# Nanobody mutations against a DUF2635 domain-containing protein from Desulfovibrionales

The nanobody covers a face of the target built mainly from one helix, whose small and greasy side chains are interrupted by a lysine, and from a nearby loop that carries an acid and a histidine. The target sequence shown may be one domain of a longer protein.

Target sequence: MAQNTLYLKPAKGRVVRDPRDGKALPEHGKPVLATSYWTRRLRDGDVEKTTAQAVKKAEDALAKIAKEE

Starting nanobody: QVQLQESGGGLVQPGGSLRLSCAASGSITSFLAMGWYRQTPGNQRELVATILDGYRIIYADSLKGRFTISRENAENTVYLQMNSLKPEDTAIYYCKYLSLSAYADISEYWGQGTQVTVSS

Predicted structure:
């Protein structure tokens, strides 16, 4: 277990909020703790698994755009 | 395979307005960014406006207040409203779409460009 971390993104067409901060998950995903809340959202099809690599690549690309390359 | 269809360019007098649109179709995967860049002859392309995943919008500082980018909730179309146009806004405007595949590949797609000419 990746020390209770999952990388989750919303299922297509869904807006899924993180109860800890109230913000919607980005479409590209983010790390969350493997709590019962997130495990249930995954089981119910509200979110999908992704990877640390995919999230990091997306965040790097967004950061590059934000620096107005 | 994503296809971008741009429209809305043309000739307009100084002070006028134009609305550009860019519709993405095809094998749409995770959205990362969609927006507009422009280029004049002899110069590098420059950012005009872009919408980033996570509900963020970035505008080039020099264009702030005159141009507004928006995204339709169907989420595959972005618009650029250009007001108070000046001759220096004359350029080819390109739509850019950035997506993330299931294999963590980032794909960059560009439209064909649409000419905007601001001249009296």
């Amino acid at each position: 277990m990746a020390q209770n971390t999952l990388y989750l993104k919303p299922a297509k067409g869904r807006v899924v909020r993180d109860p800890r901060d109230g913000k919607a998950l980005p479409e590209h995903g983010k790390p969350v703790l493997a709590t019962s809340y997130w495990t249930r959202r995954l089981r119910d099809g509200d979110v999908e698994k992704t990877t640390a690599q995919a999230v990091k690549k997306a965040e790097d690309a967004l950061a590059k755009i934000a620096k107005e390359e | 395979q994503v296809q971008l269809q741009e429209s809305g360019g043309g000739l307009v007098q100084p002070g006028g307005s134009l609305r550009l649109s860019c519709a993405a179709s095809g094998s749409i995967t995770s959205f990362l960014a969609m927006g507009w860049y422009r280029q004049t002859p002899g110069n590098q392309r420059e950012l005009v406006a872009t919408i980033l995943d996570g509900y963020r919008i970035i505008y080039a500082d020099s264009l702030k207040g005159r141009f507004t980018i928006s995204r339709e909730n169907a989420e595959n179309t972005v618009y650029l409203q250009m007001n108070s146009l000046k001759p220096e806004d004359t350029a080819i405007y390109y739509c850019k779409y950035l997506s993330l595949s299931a294999y963590a590949d980032i794909s960059e797609y560009w439209g064909q460009g649409t000419q905007v000419t601001v001249s009296s």

On the target, the helix offers Ala54, Lys57, Ala58, Leu62, Ile65 and Ala66, while the loop offers Pro26, Glu27 and His28. In the starting model, the binder's CDR1 and CDR2 reach the loop and the far end of the helix, and CDR3 lies along Ala54 and Lys57. All the structures and binding outcomes here are predicted by computation; none has been measured.

1. L100V, in CDR3, leaves predicted affinity about level with the template, which stays as it is. Leu100 packs against target His28. Val100 only grazes His28, Ala54 and Ala58, while the binder's Leu47 gains packing on target Glu69. Valine is smaller but still nonpolar, which may be why little changes.

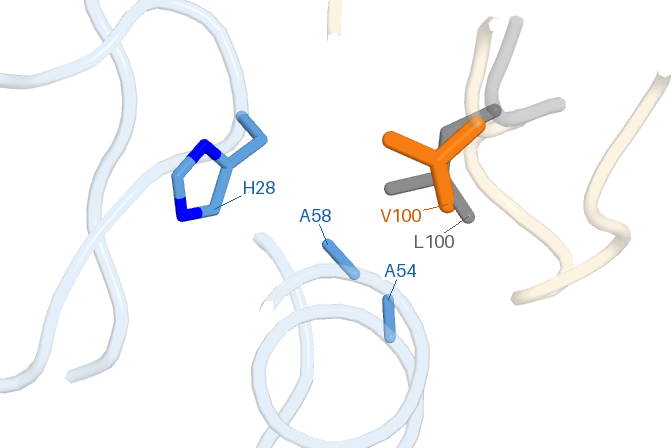
Close-up of L100V near target His28, Ala54 and Ala58, with the old side chain gray, the new one orange and the target's residues blue. Only one of the repeated predictions is pictured each time, with dashes for its possible hydrogen bonds; a bond that most other predictions lack is treated as absent in the text.

2. L32R+T50I+D53S changes CDR1 once and CDR2 twice, and predicted affinity falls far below the template's, so none is kept. Leu32 packs on target His28 and Ala58, and Asp53 hydrogen-bonds to His28 and to the backbone of Glu27 and His28. The variant yields no dependable docked model, so its new contacts can't be read. A charged arginine probably suits the nonpolar spot by Ala58 poorly, but the three mutations can't be separated.

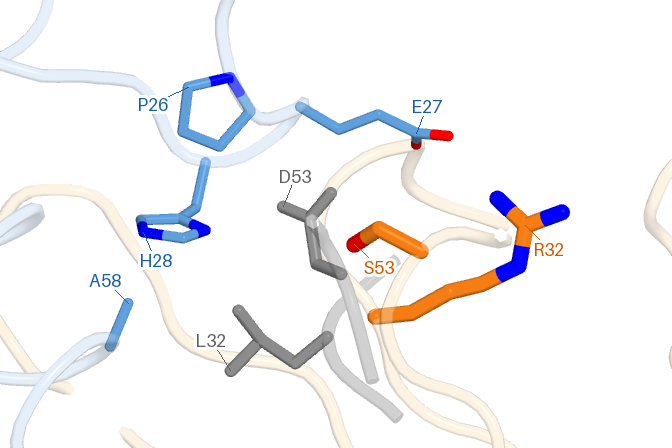
Close-up of D53S and L32R, with the variant laid onto the template's pose, near target Pro26, Glu27, His28 and Ala58.

3. F31V+I58V+Y103D spans all three CDRs and is less likely to bind, by the model; the template stands. Phe31 packs on target Glu27 and Ile58 on target Ala66, whereas Tyr103 has no steady contact to lose. The variant's placement is too uncertain to compare. Both valines are smaller than what they replace, so lost nonpolar surface is a possible cause, though the share of each mutation is unknown.

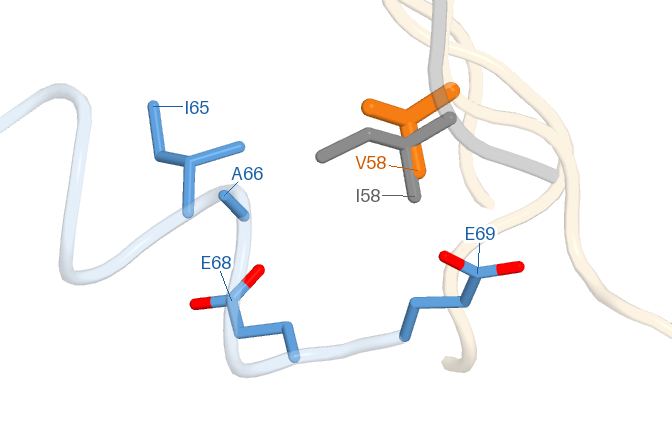
Close-up of I58V near target Ile65, Ala66, Glu68 and Glu69.

4. L32N+D53S pairs a CDR1 mutation with one in CDR2, and its predicted affinity is lower than the template's, which is retained. Leu32 is the residue packed on target His28 and Ala58, and Asp53 the one bonded to the loop at Glu27 and His28. Again the model finds no trustworthy pose. Polar asparagine is likely a weak substitute for leucine beside Ala58, but D53S changes at the same time.

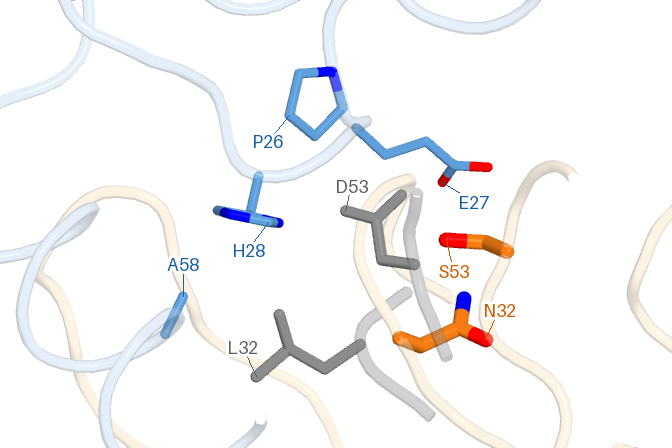
Close-up of D53S and L32N, with the variant laid onto the template's pose, near target Pro26, Glu27, His28 and Ala58.

5. T50I+R56K+I106M, two mutations in CDR2 and one in CDR3, gives no real change in predicted affinity, and the template is not replaced. Ile50 packs on target Ile65, which Thr50 only grazed. Met106 keeps the packing of Ile106 on target Lys57 and adds Ala61. Position 56 makes only marginal contact either way. The extra nonpolar contacts bring no predicted gain, and the contacts don't say why.

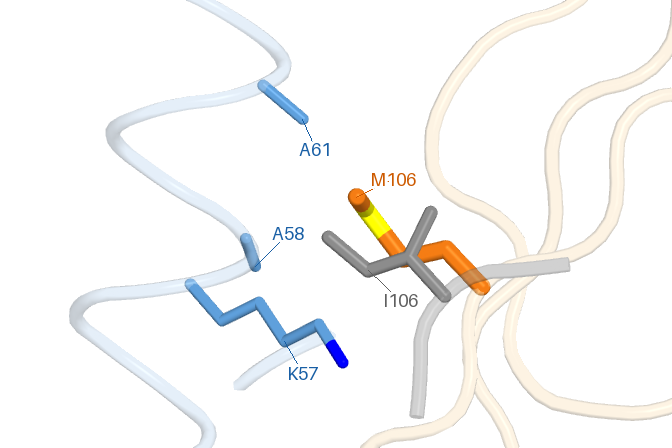
Close-up of I106M near target Lys57, Ala58 and Ala61.

6. I28D+F31N+Y55M, with two mutations in CDR1 and one in CDR2, is predicted to bind less well, and the template carries on unchanged. Phe31's packing on target Glu27 shrinks to a light touch from Asn31, and residue 55 moves its packing from target Ala24 to Pro26. Asp53, though unmutated, loses its packing on Glu27 and its bonds to the loop backbone. The smaller, polar Asn31 may hold the loop less well, but the blame is shared among three mutations.

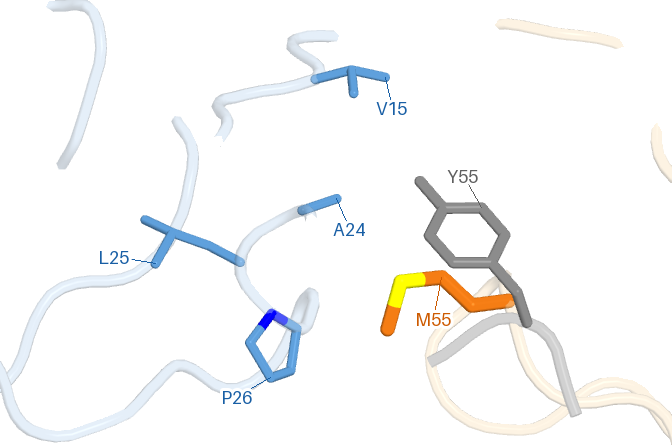
Close-up of Y55M near target Val15, Ala24, Leu25 and Pro26.

7. Y55E+I58V, both in CDR2, ranks level with the template by predicted affinity, and neither mutation is adopted. Tyr55 packs on target Ala24; Glu55 merely brushes Ala24 and Arg17. Val58 still packs on target Ala66, as Ile58 does. Valine keeps the nonpolar character of isoleucine, which plausibly preserves that contact.

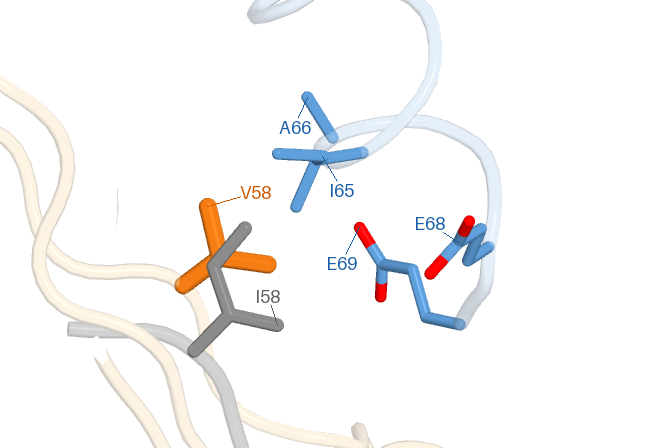
Close-up of I58V near target Ile65, Ala66, Glu68 and Glu69.

8. L32N+A104G+I106V joins one CDR1 mutation to two in CDR3, and predicted affinity drops by a large margin; the template remains. In it, Leu32 packs on target His28 and Ala58, Ala104 packs on Ala54 and makes a backbone hydrogen bond to Lys57, and Ile106 packs on Lys57. No reliable pose shows what replaces these contacts. All three mutations trim or remove nonpolar side chains, a likely but undivided cause.

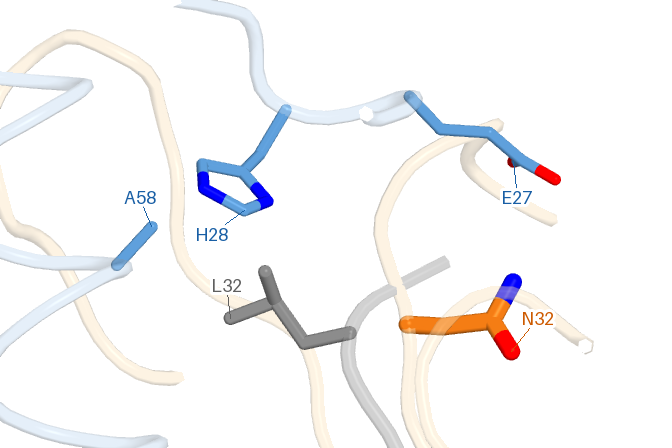
Close-up of L32N, with the variant laid onto the template's pose, near target Glu27, His28 and Ala58.

9. D53S+L100I, one mutation in CDR2 and one in CDR3, raises predicted affinity, and both pass into the template. Ser53 keeps the hydrogen bonds to His28 and to the backbone of Glu27 and His28, but gives up packing on Pro26 and Glu27. Ile100 packs on target Ala54, Lys57 and Ala58, where Leu100 packed on His28. Removing aspartate's negative charge from beside Glu27 probably helps, though the pair was not tested apart.

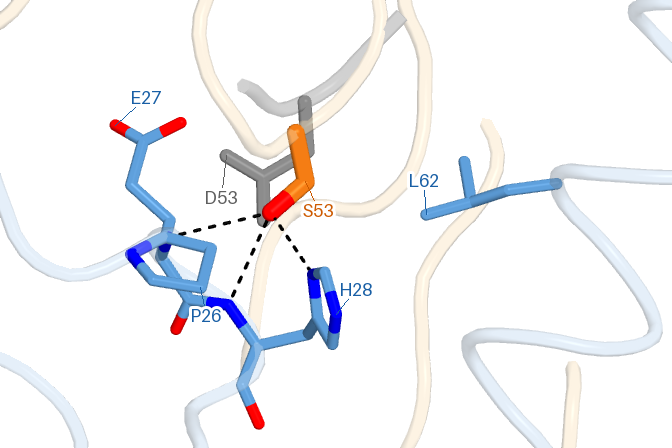
Close-up of D53S near target Pro26, Glu27, His28 and Leu62.

10. S30N+F31K+I100K, two mutations in CDR1 and one in CDR3, is far less likely to bind, by the model, and the template keeps its residues. These are Ser30, hydrogen-bonded to target Lys9; Phe31, packed on Glu27; and Ile100, packed on Ala54, Lys57 and Ala58. No steady docked arrangement emerges for the variant. Lys100 would put a positive charge near target Lys57, a plausible source of repulsion, but the other two mutations may contribute.

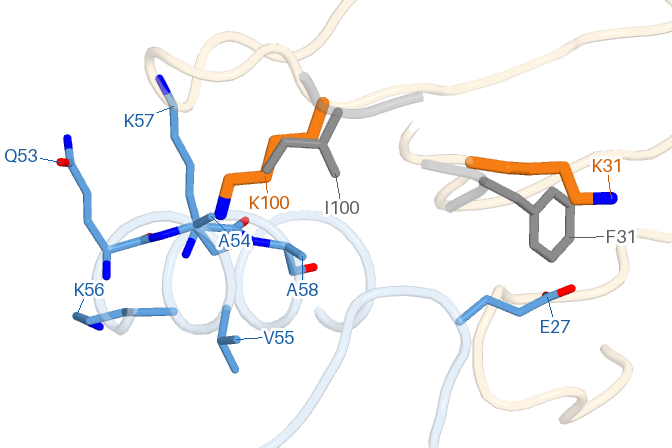
Close-up of I100K and F31K, with the variant laid onto the template's pose, near target residues from Gln53 to Ala58 and Glu27.

11. A33L+R56K+Y59F, one mutation in CDR1 and two in CDR2, lowers predicted affinity, so the template is kept. Leu33 packs on target Ile65, which Ala33 only skims. Positions 56 and 59 hold the same faint contacts as before, with target Ala66 and Glu69. The contacts don't explain the decline: on paper, the interface gains nonpolar packing.

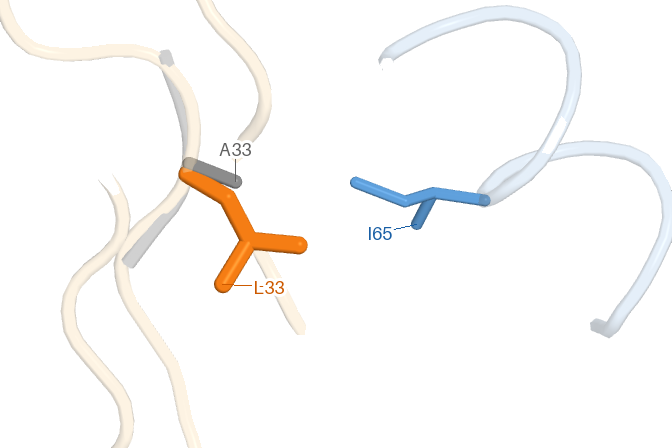
Close-up of A33L near target Ile65.

12. L32Y+S53P+Y55R, with one mutation in CDR1 and two in CDR2, sends predicted affinity sharply down, and the template does not change. It has Leu32 on target His28 and Ala58, Ser53 hydrogen-bonded to the loop at Glu27 and His28, and Tyr55 on Ala24. The variant has no pose firm enough to interpret. Proline's side chain cannot make the hydrogen bonds of serine, which may matter, but the effects remain entangled.

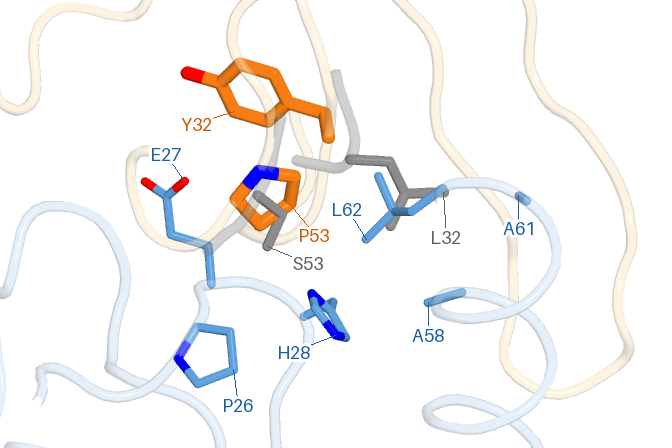
Close-up of S53P and L32Y, with the variant laid onto the template's pose, near target Pro26, Glu27, His28, Ala58, Ala61 and Leu62.

13. F31I+G54N+A104V places one mutation in each CDR; predicted affinity is higher, and all three join the template. Ile31 touches target Glu27 more lightly than Phe31 did. Asn54 packs on target Leu62, and Val104 retains the packing on Gln53, Ala54 and Lys57 along with the backbone bond to Lys57. Ser53 now bonds to Glu27 backbone to backbone, while Leu32 loses its packing on His28. Valine's added nonpolar bulk may suit the helix, but no single mutation can claim the gain.

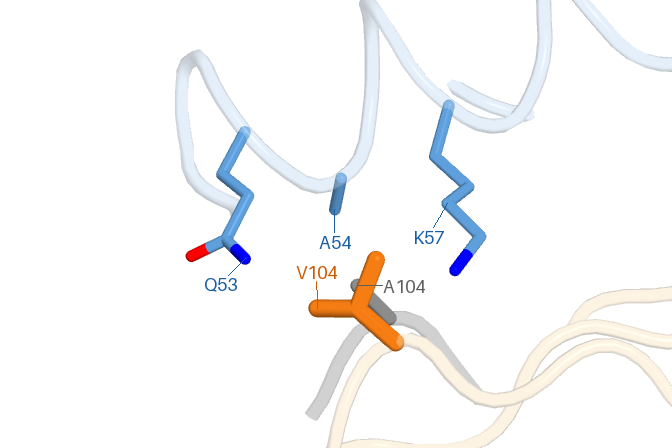
Close-up of A104V near target Gln53, Ala54 and Lys57.

14. L32G, a lone CDR1 mutation, makes predicted affinity much lower, and Leu32 stays in the template. Leu32 packs on target Ala58, whereas Gly32 just touches Leu62. The whole pose shifts: Leu52 loses Ile65, and Ser53 loses its backbone bond to Glu27 and its packing on His28. With nothing else mutated, the loss traces to this position, presumably because glycine has no side chain to fill the nonpolar spot.

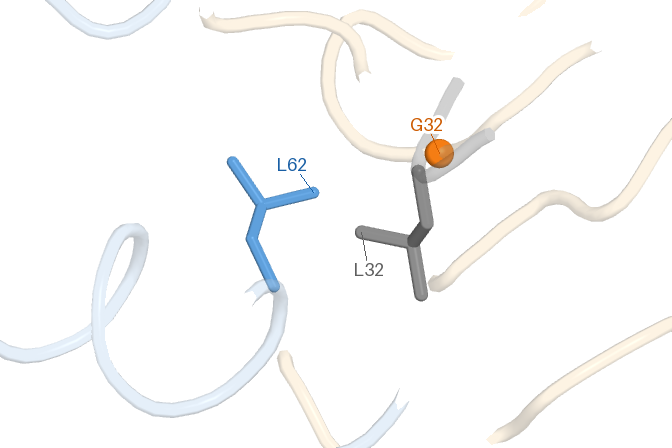
Close-up of L32G, with the template laid onto the variant's pose, near target Leu62.

15. I100A, alone in CDR3, reduces predicted affinity, and the template keeps isoleucine. Ile100 packs on target Lys57; Ala100 has no steady contact. Nearby, Val104 loses Gln53, and Ile106 trades Lys57 for Ala61. Alanine is probably too short to cover this part of the helix.

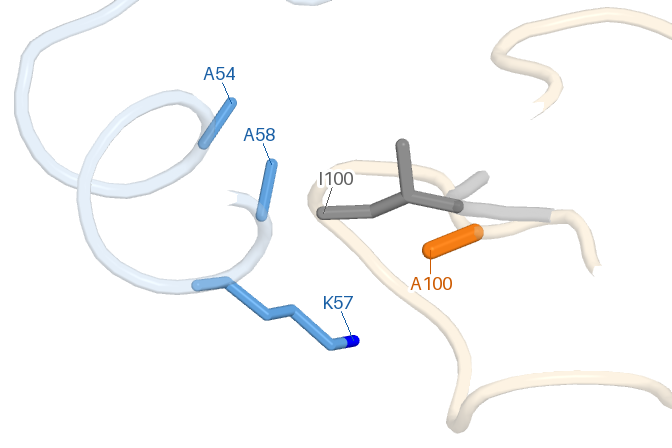
Close-up of I100A near target Ala54, Lys57 and Ala58.

16. M34R, a single CDR1 mutation, is more likely to bind, by the model, and Arg34 enters the template. Met34 has no steady target contact, while Arg34 forms a salt bridge with target Glu27. The pairing of opposite charges is a natural explanation for the gain.

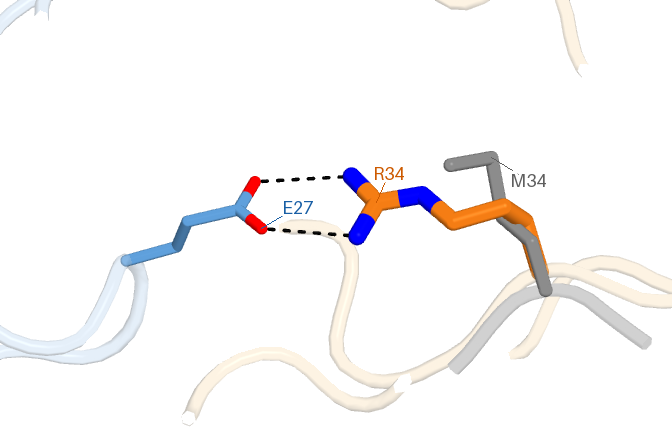
Close-up of M34R near target Glu27.

17. R34S, at the same CDR1 position, leaves predicted affinity essentially where it was, and the template retains arginine. Ser34 has no steady contact, so the salt bridge to target Glu27 disappears without a clear cost. That weakens the case for the salt bridge as the source of the earlier gain; replacing nonpolar methionine with a polar residue may matter as much.

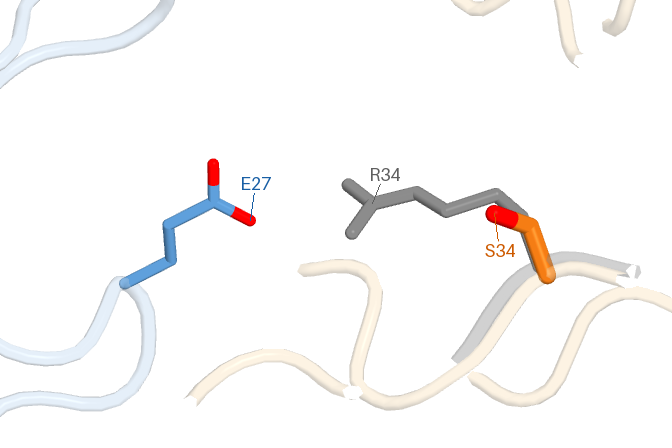
Close-up of R34S near target Glu27.

18. N54Y+I100E+V104L, one mutation in CDR2 and two in CDR3, causes a steep fall in predicted affinity and leaves the template as it was. Tyr54 keeps target Leu62 and adds Pro26, but Glu100 loses the packing on Lys57 and only grazes Ala54 and Ala58. Leu104 keeps Ala54 and the backbone bond to Lys57, yet drops its packing on Gln53 and Lys57. A charged residue probably fits poorly against the alanines, though the three mutations act together.

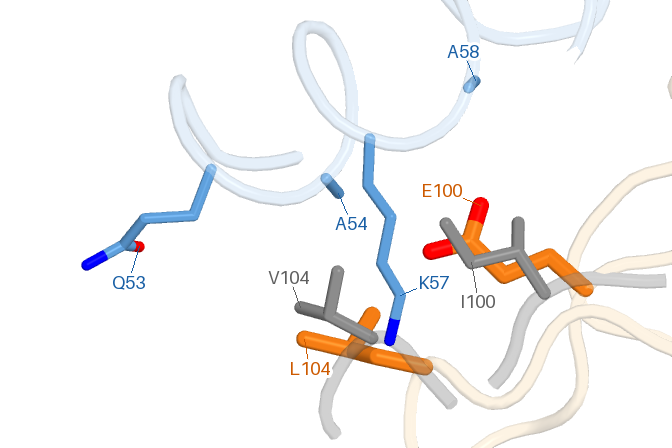
Close-up of V104L and I100E near target Gln53, Ala54, Lys57 and Ala58.

19. R34K+S53R+I100K, with one mutation in each CDR, is predicted to bind far more weakly, and the template stays put. Its Arg34 pairs with target Glu27, Ser53 bonds to Glu27 and His28, and Ile100 packs on Lys57. The model offers no credible pose for the variant. Lys100 would again bring like charge towards target Lys57, a likely problem, but not an isolated one.

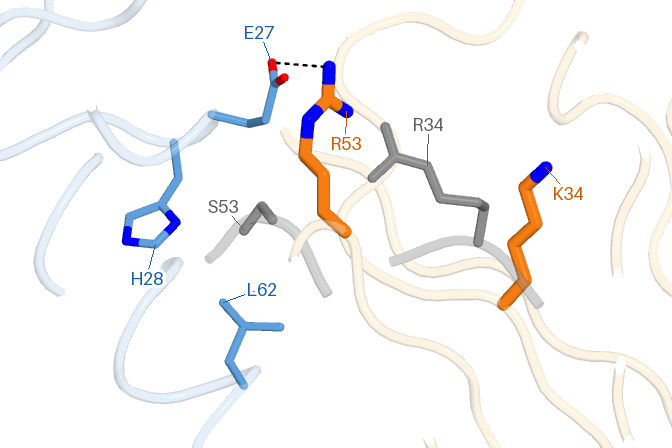
Close-up of S53R and R34K near target Glu27, His28 and Leu62.

The best design overall is therefore the template from variant 16, carrying F31I, M34R, D53S, G54N, L100I and A104V. Its predicted affinity is far higher than the starting nanobody's.

Final nanobody: QVQLQESGGGLVQPGGSLRLSCAASGSITSILARGWYRQTPGNQRELVATILSNYRIIYADSLKGRFTISRENAENTVYLQMNSLKPEDTAIYYCKYLSISAYVDISEYWGQGTQVTVSS

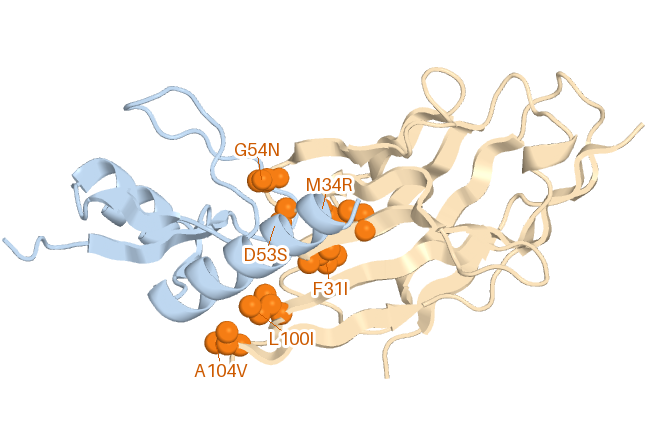
The whole final complex, with the target pale blue, the binder pale orange and the side chains that differ from the start shown as orange spheres.

What this target wants, as far as the predictions go, is a nonpolar core against its helix and a compact polar contact at its loop. Binder position 32 carries the clearest lesson: leucine is favored beside target Ala58, and glycine alone is very costly. Asparagine, arginine and tyrosine appear only in weaker combinations. Position 100 favors a branched nonpolar side chain near target Lys57. Alanine alone is worse, and the lysine and glutamate variants do badly, although always with other mutations.

At position 104, valine sits in the best design; glycine and leucine occur only in poorer combinations, so the ideal size is suggested, not settled. Position 53 appears to want a small polar residue that can bond to the loop at Glu27 and His28. Serine does this without aspartate's negative charge, but its benefit was never isolated. At position 34, arginine and serine are predicted to do equally well, so polarity is favored over methionine, and the salt bridge to Glu27 looks optional.

The predictions advise against placing charge on the helix-facing positions 32 and 100, or shortening their side chains to glycine or alanine, respectively. They also warn against counting contacts as gains: extra packing at positions 33 and 50 brought no predicted improvement.